User: I have two sequences here. The target is an HTH tetR-type domain-containing protein from Actinomycetes, and the starting design is an 82-residue minibinder.

Target sequence: MGHHGWRGNPPGTEREARRRIVEAATACIDRVGLAKTSLSDVAAEAGVTRQTVYRYFPSLADILSAVALDRVEEFAGRMERHLAAFADPAEVAVESVVFGVRAVPDEPYLGLLLKAGEADVFTVAVTSAQSFALGARILRNVPVDWAAVGVTTDDDFEGLAEMLMRLFLSFLQYPSTPAHTDERLRAMVRRWIGPALTARP
Starting design: KKKDDDDDDDDDDDKKRLLKIRKELEDQYKDNQKKFEKAKKAKKKSGKGGKDKDIAAKIDDLAARLFAKIFLAVLIVVAAHR

Predicted structure:
């Protein structure tokens, strides 16, 4: 009675069970940090046994990977929602660079990497083929007419994503002195990148 | 005899545990990287018609998962060196 798994509210699907374990792990990390979070802590937080957690995640590394994925998808969703406010591909490109420069330093973990001087490691992560594919997904999900400006194939989206990511990384890691305002950055990207994303006459 | 292992001053054990997790993530990354590359090749061979929405969705999912593993491995290195 008082020791029912899942505190007496079992999930209806495997997907829901996994989601609750990931939420429990997130809560543990927020409370005691990444280094101090154990599998037993996650099980206790979720209201299940360690054996039940193992049924869904073979290891703590798998749980932490799922937490990291949740953070990546949450950031991607925020970026997609921000970019959805803009009417054409050129403005989406401008705003994607500005969003990256502004939002990444405020991320709890990404911002720490930049401040701790680990920028080279962050740069390797962001300039991978997987990152360009993720960037391409974000751009593709924005409801503007990419075809009208010649962006149609997977290679087009991935190439555009790579260029925008390399631009945002450059401004982020090696800012001007003094750093550009958002409006100055928008003006620069609009002036020099925007024309590549206009419909041909 | 000492108390339990959750004393706050046991940083070396925390570092060793984090680095072991990082190595496990690196091994998983290599395996999943092969799956990602195979899926991208399969999508190119199935054509430009866009009939393989399932393959496209798998590529998008694998890309996000692989990026998350890189990101986590980086965070673990930073946490272990504090």

How does the design sit on the target?

Model: It uses two helices. The first runs along the target from its L34–S38 loop toward D154 and E158. Near that loop, the binder's D14 forms a salt bridge with the target's K36, and the binder's L18 packs on L34 and A35. Midway, I21, E24 and L25 rest on the target's A61. At the far end, the binder's K40 and K43 pair with the acidic E158 and D154.

The second helix is greasier. The binder's F67, I70, F71, V74 and L75 face a hydrophobic patch on the target that includes V72, Y109, L110, L113, V121 and L134. The binder's A68 sits against the target's own A68 and L69.

Everything here about structure and binding comes from computation; none of it has been measured in a lab.

User: Start with a paired variant: A68→K and I76→S. One puts a long, charged side chain where a small one was, and the other makes a greasy residue polar. What happens?

Model: Predicted affinity falls sharply, so the parent stays as it is. In the parent, the binder's A68 packs on the target's A68 and L69, while I76 only grazes L34. With both substitutions in, the model no longer settles on a reliable pose, so there are no new contacts to read. A long, charged lysine is probably a poor match for the small, greasy surroundings of position 68, but the pair can't be separated.

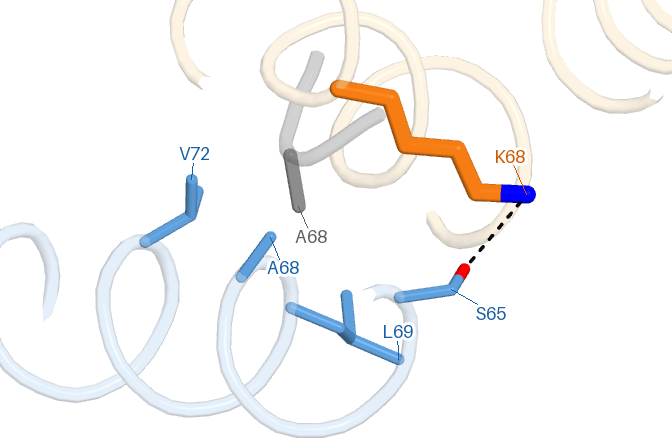
Close-up of A68→K (old side chain gray, new one orange, target blue), with the target's S65, A68, L69 and V72. Dashes in these pictures mark polar contacts in a single prediction; the text goes by what most predictions agree on, which may be fewer bonds.

User: What about E24→Y with I76→M? The parent's E24 hydrogen-bonds to the target's S59, packs on A61 and sits near the like-charged D62.

Model: The pair is expected to hurt binding, and the parent is kept. Y24 still packs on the target's A61, adds packing on D62 and trades the S59 hydrogen bond for one to D62. M76 now packs on L34. On paper that looks like a fair exchange, so the contacts don't explain the drop.

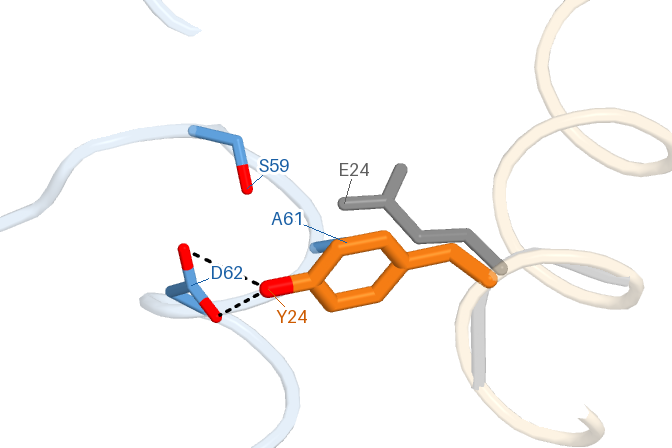
Close-up of E24→Y, with the target's S59, A61 and D62.

User: Next, F36→S and L75→V. Both trim hydrophobic side chains, one on each helix. Does the design tolerate that?

Model: No, the modelled interaction gets much weaker, and the parent stands. There, F36 packs on the target's Q130 and A133, and L75 packs on Y109 and L113. The variant gives no dependable pose. Serine is small and polar, so losing phenylalanine's greasy surface is a plausible cause, though valine's smaller size at 75 could contribute too.

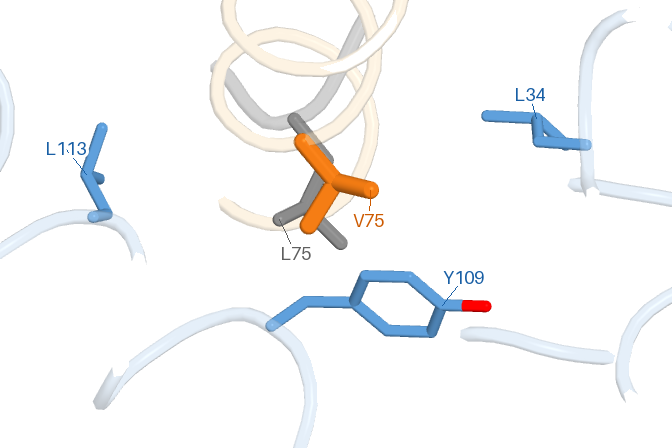
Close-up of L75→V, with the target's L34, Y109 and L113.

User: Now K43→I and F67→M. The first removes a charge that pairs with the target's D154; the second swaps an aromatic ring for a flexible greasy chain.

Model: Predicted affinity hardly moves, so the parent is retained. I43 only brushes D154, and the salt bridge is gone. M67 gives up the target's V72, V126 and L134, keeps S131 and picks up Q130. Elsewhere, the binder's L72 gains packing on L34. Methionine is still hydrophobic, which may be why position 67 copes, but any gain from one substitution could be hiding a loss from the other.

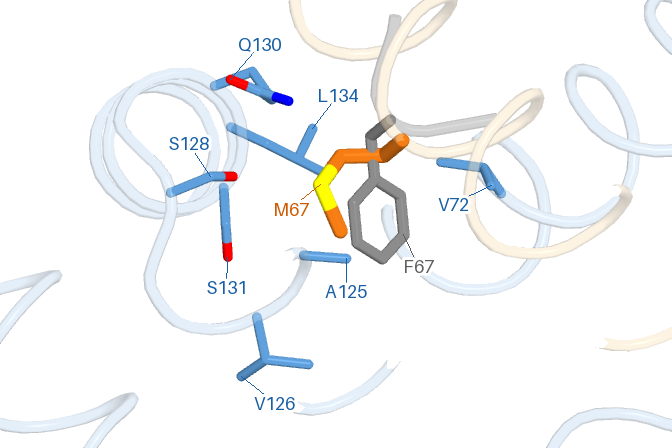
Close-up of F67→M, with the target's V72, A125, V126, S128, Q130, S131 and L134.

User: Try D14→E, which keeps the charge, together with A68→L, which adds bulk but stays greasy.

Model: This variant is predicted to weaken binding, and the parent carries on. E14 keeps the salt bridge to the target's K36 but no longer packs on A35. L68 shifts from the target's A68 and L69 to S65. The binder's Y29 also loses its hydrogen bond to Q130, although Q28 gains one to S65 and L75 now packs on L34. The larger leucine may simply fit less well than alanine, though D14→E could share the blame.

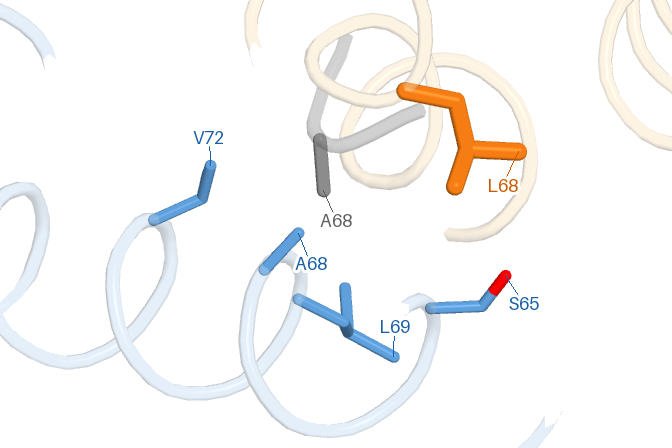
Close-up of A68→L, with the target's S65, A68, L69 and V72.

User: How about K40→P and L66→N? K40 pairs with the target's E158, and L66 packs on Q130.

Model: The pair is expected to hurt badly, leaving the parent in place. No trustworthy pose comes out of the model. Proline tends to break helices, and position 40 lies in the first helix, so that is a likely source of trouble. Asparagine also takes away a hydrophobic contact at 66, and its share can't be told apart.

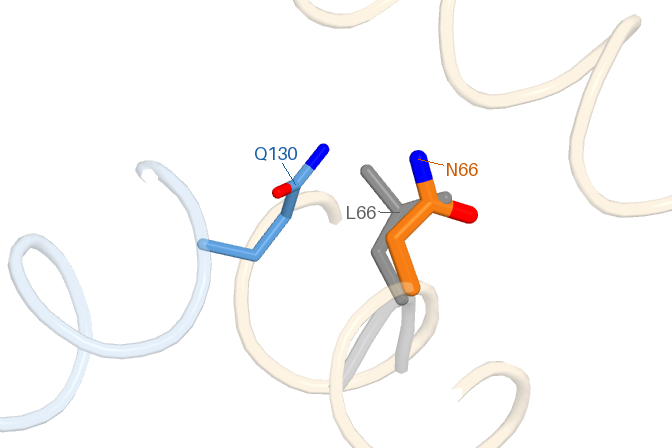
Close-up of L66→N, with the target's Q130.

User: Here is a single substitution: I21→V, slightly smaller but just as greasy. I21 packs on the target's A61 and L64.

Model: Predicted affinity rises, and this variant becomes the new parent. V21 keeps both contacts and adds L60. Nearby, the binder's R17 gains packing on the target's S38 and L60, and A63 gains A133. E24 is also no longer listed close to the like-charged D62. A slightly smaller hydrophobic side chain seems to suit this spot, and since nothing else changes, the gain belongs to I21→V.

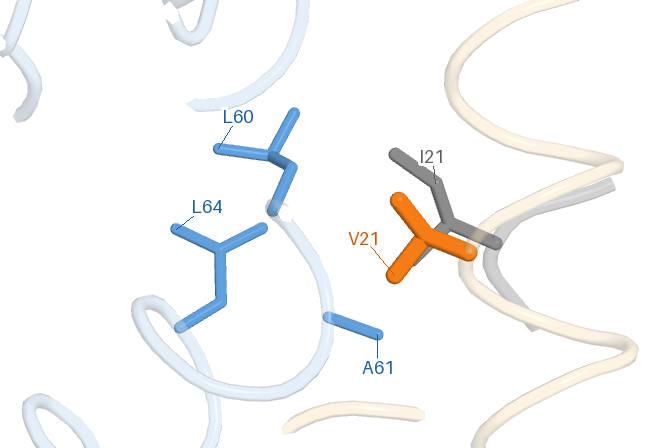
Close-up of I21→V, with the target's L60, A61 and L64.

User: With V21 in the parent, consider K43→L and A68→M, two greasy replacements.

Model: The modelled interaction becomes far weaker, so the V21 parent remains. The parent has K43 in a salt bridge with the target's D154 and A68 against the target's A68 and L69; the variant has no pose firm enough to interpret. Methionine's extra size at 68 is a reasonable suspect, because the earlier K43→I pair also lost the lysine's charge without a clear penalty. It remains a suspicion, as the two arrive together.

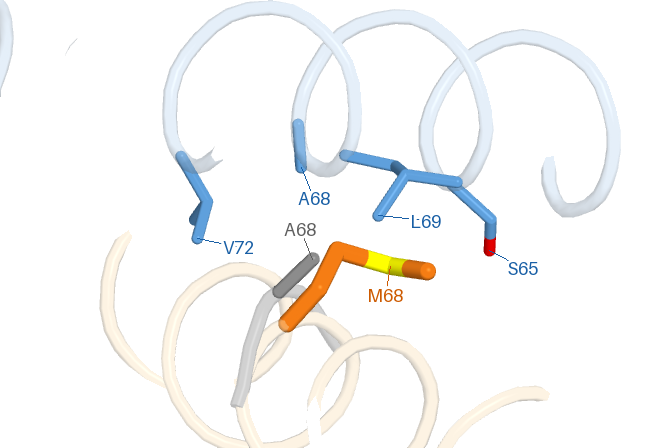
Close-up of A68→M, with the target's S65, A68, L69 and V72.

User: Then Q28→H and A68→Q. Q28 hydrogen-bonds to the target's D62, and A68 is the small contact we've met before.

Model: A large drop in affinity is predicted, and the parent is unchanged. Once more the model can't place the variant with confidence. Glutamine is both bigger and more polar than alanine, a likely mismatch beside the target's A68 and L69. Whether histidine at 28 also does harm is left open.

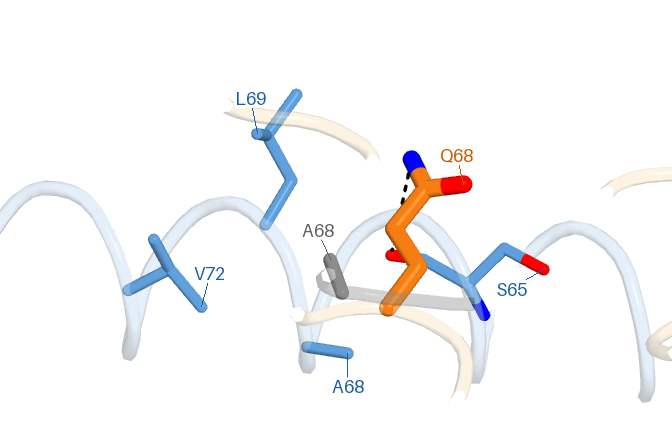
Close-up of A68→Q, with the target's S65, A68, L69 and V72.

User: What does A56→L with F71→L do? A56 has no steady contact with the target, while F71 packs on L110 and L113.

Model: Together they are predicted to strengthen binding, so the parent now carries V21, L56 and L71. L56 packs on the target's R140, where alanine had touched nothing lasting. L71 holds on to both L110 and L113 without an aromatic ring, and the binder's F67 gains L110. K43 loses its packing on D154. The new contact from L56 probably helps, but neither leucine can claim the credit alone.

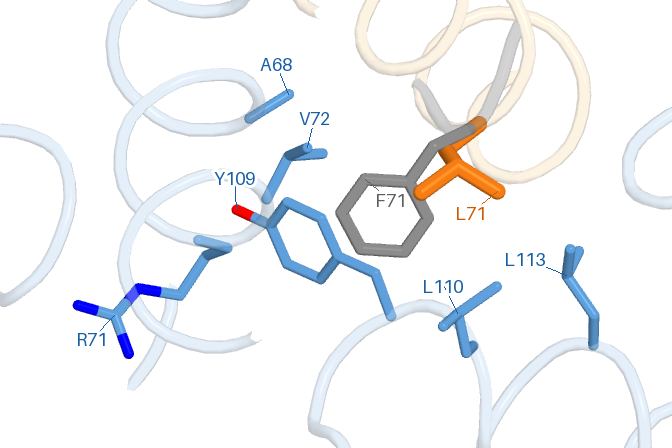
Close-up of F71→L, with the target's A68, R71, V72, Y109, L110 and L113.

User: Now Q33→A on its own. In this parent, Q33 makes only a light contact with the target's Q130.

Model: It is expected to hurt, and the parent is kept. A33 has no steady contact with the target at all. Alanine is short and can't hydrogen-bond through its side chain, so even a faint polar contact with Q130 may be worth keeping.

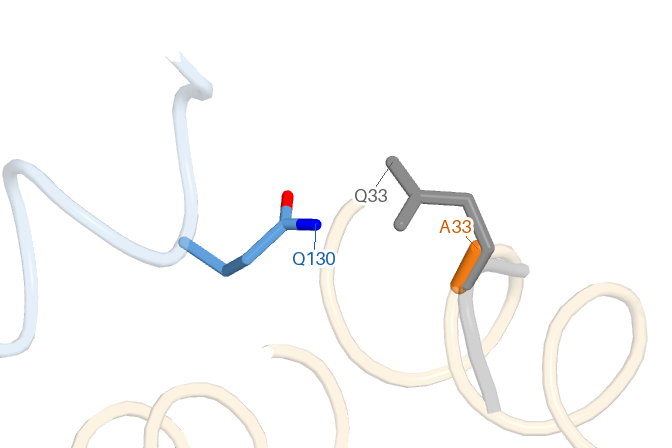
Close-up of Q33→A, with the target's Q130.

User: Next, E24→L and F67→D. One removes a negative charge; the other puts one where F67 packs on the target's V72, L110, S131 and L134.

Model: The modelled interaction weakens drastically, and the parent holds. No reliable pose emerges. A charged aspartate facing a largely greasy patch is the likelier problem, given that methionine at 67 came through its own paired variant without a clear loss. Still, E24→L may add to the damage.

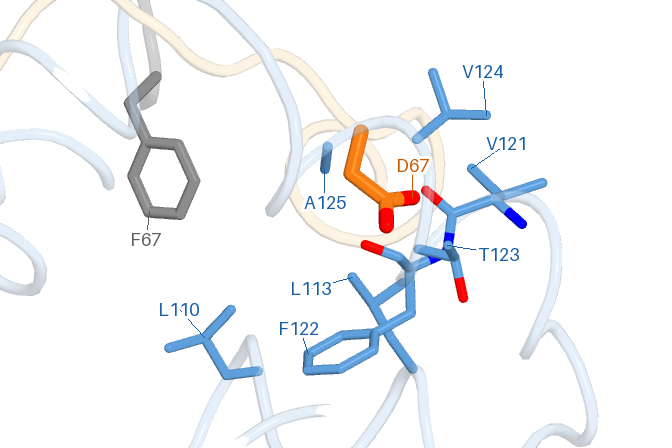
Close-up of F67→D, laid onto the earlier design's pose, with the target's L110, L113, V121, F122, T123, V124 and A125.

User: And E24→D alone? The charge stays, but the side chain is shorter.

Model: Predicted affinity is essentially level, so the parent isn't replaced. D24 still packs on the target's A61 but loses the hydrogen bond to S59, while V21 regains packing on L64. Keeping the acid and its A61 contact appears to be enough, which suggests the S59 hydrogen bond is not critical.

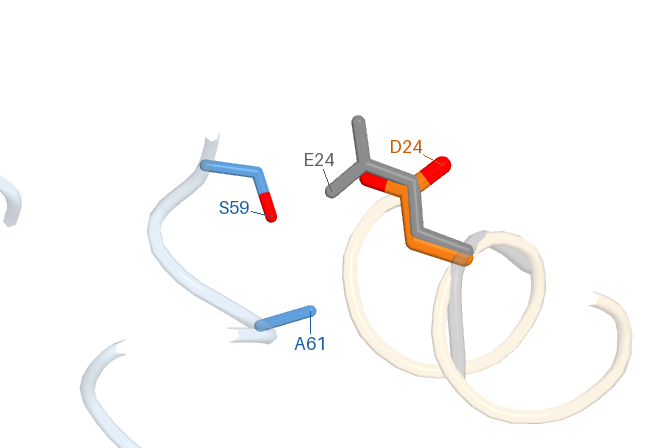
Close-up of E24→D, with the target's S59 and A61.

User: Consider Y29→Q, polar for polar. Y29 hydrogen-bonds to the target's Q130.

Model: Binding is predicted to weaken, and the parent goes forward unaltered. Q29 finds no lasting contact with the target, and the hydrogen bond to Q130 disappears. The binder's K69 does gain packing on S65, but that doesn't make up for it. Glutamine is smaller than tyrosine and has no ring, so it is probably a poor stand-in here.

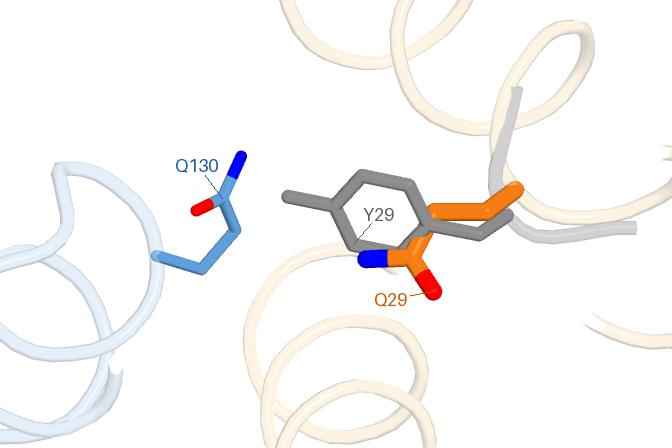
Close-up of Y29→Q, with the target's Q130.

User: What if L72, which packs on the target's L34 and L64, becomes phenylalanine?

Model: L72→F costs a great deal of predicted affinity; the parent keeps its leucine. F72 actually touches more of the target: I29, L64, V67, A68 and Y109. But it lets go of L34, and E24 loses its hydrogen bond to S59. The ring is probably too bulky for this position. More contacts do not guarantee a better design.

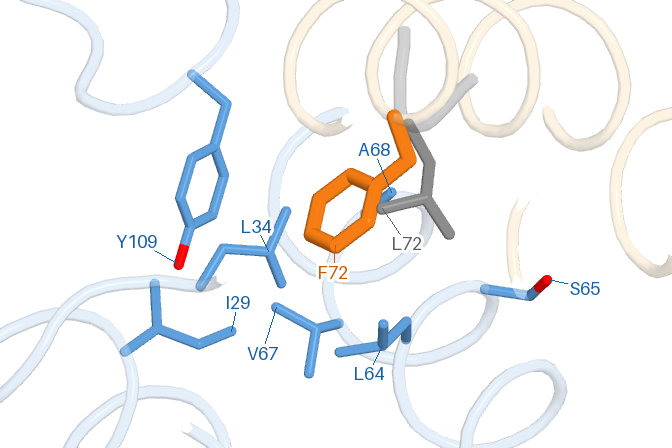
Close-up of L72→F, with the target's I29, L34, L64, S65, V67, A68 and Y109.

User: Finally, F67→L and V74→I, both greasy for greasy.

Model: There is no clear change in predicted affinity, so the parent stays. L67 only lightly touches the target's V72, A125, Q130, S131 and L134, and no longer reaches L110. I74 keeps V74's packing on L113 and V121, and L71 gains F122. Position 67 again seems to accept another hydrophobic side chain, though the pairing leaves some doubt.

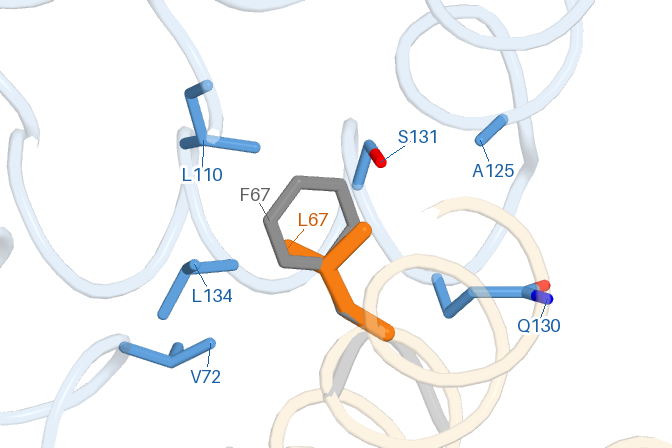
Close-up of F67→L, with the target's V72, L110, A125, Q130, S131 and L134.

User: So which design comes out best overall?

Model: The parent with I21→V, A56→L and F71→L. It is predicted to bind far more strongly than the starting design, and its modelled interface is confident. Whether it binds in reality is unknown.

Final design: KKKDDDDDDDDDDDKKRLLKVRKELEDQYKDNQKKFEKAKKAKKKSGKGGKDKDILAKIDDLAARLFAKILLAVLIVVAAHR

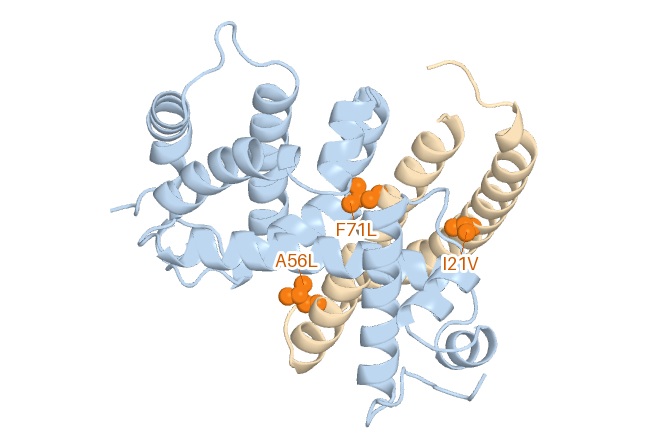
The whole final complex, target pale blue and binder pale orange, with the substituted side chains V21, L56 and L71 as orange spheres.

User: What does this target want from a binder?

Model: The predictions favor a greasy second helix against the target's V72, L110, L113, V121 and L134. Binder position 67 should stay hydrophobic: phenylalanine, methionine and leucine all look workable, while aspartate coincides with a collapse. Leucine serves well at 71, and leucine at 56 comes with contact to R140, though those two are only tested together. Keep leucine at 72, where phenylalanine alone does serious harm.

Keep position 68 small. Lysine, leucine, methionine and glutamine all accompany losses there, always beside a second substitution, so the case is strong but not isolated.

On the first helix, valine at 21 is favored beside the target's L60, A61 and L64. Tyrosine at 29 and glutamine at 33 are worth keeping near Q130, since replacing either one alone hurts. An acid at 24 is a sensible choice, and aspartate does about as well as glutamate. Lysines at 40 and 43 suit the target's acidic E158 and D154, but the salt bridge at 43 may be dispensable.

Avoid proline within the helices and polar replacements on the greasy face, remembering that the evidence for both comes from paired substitutions.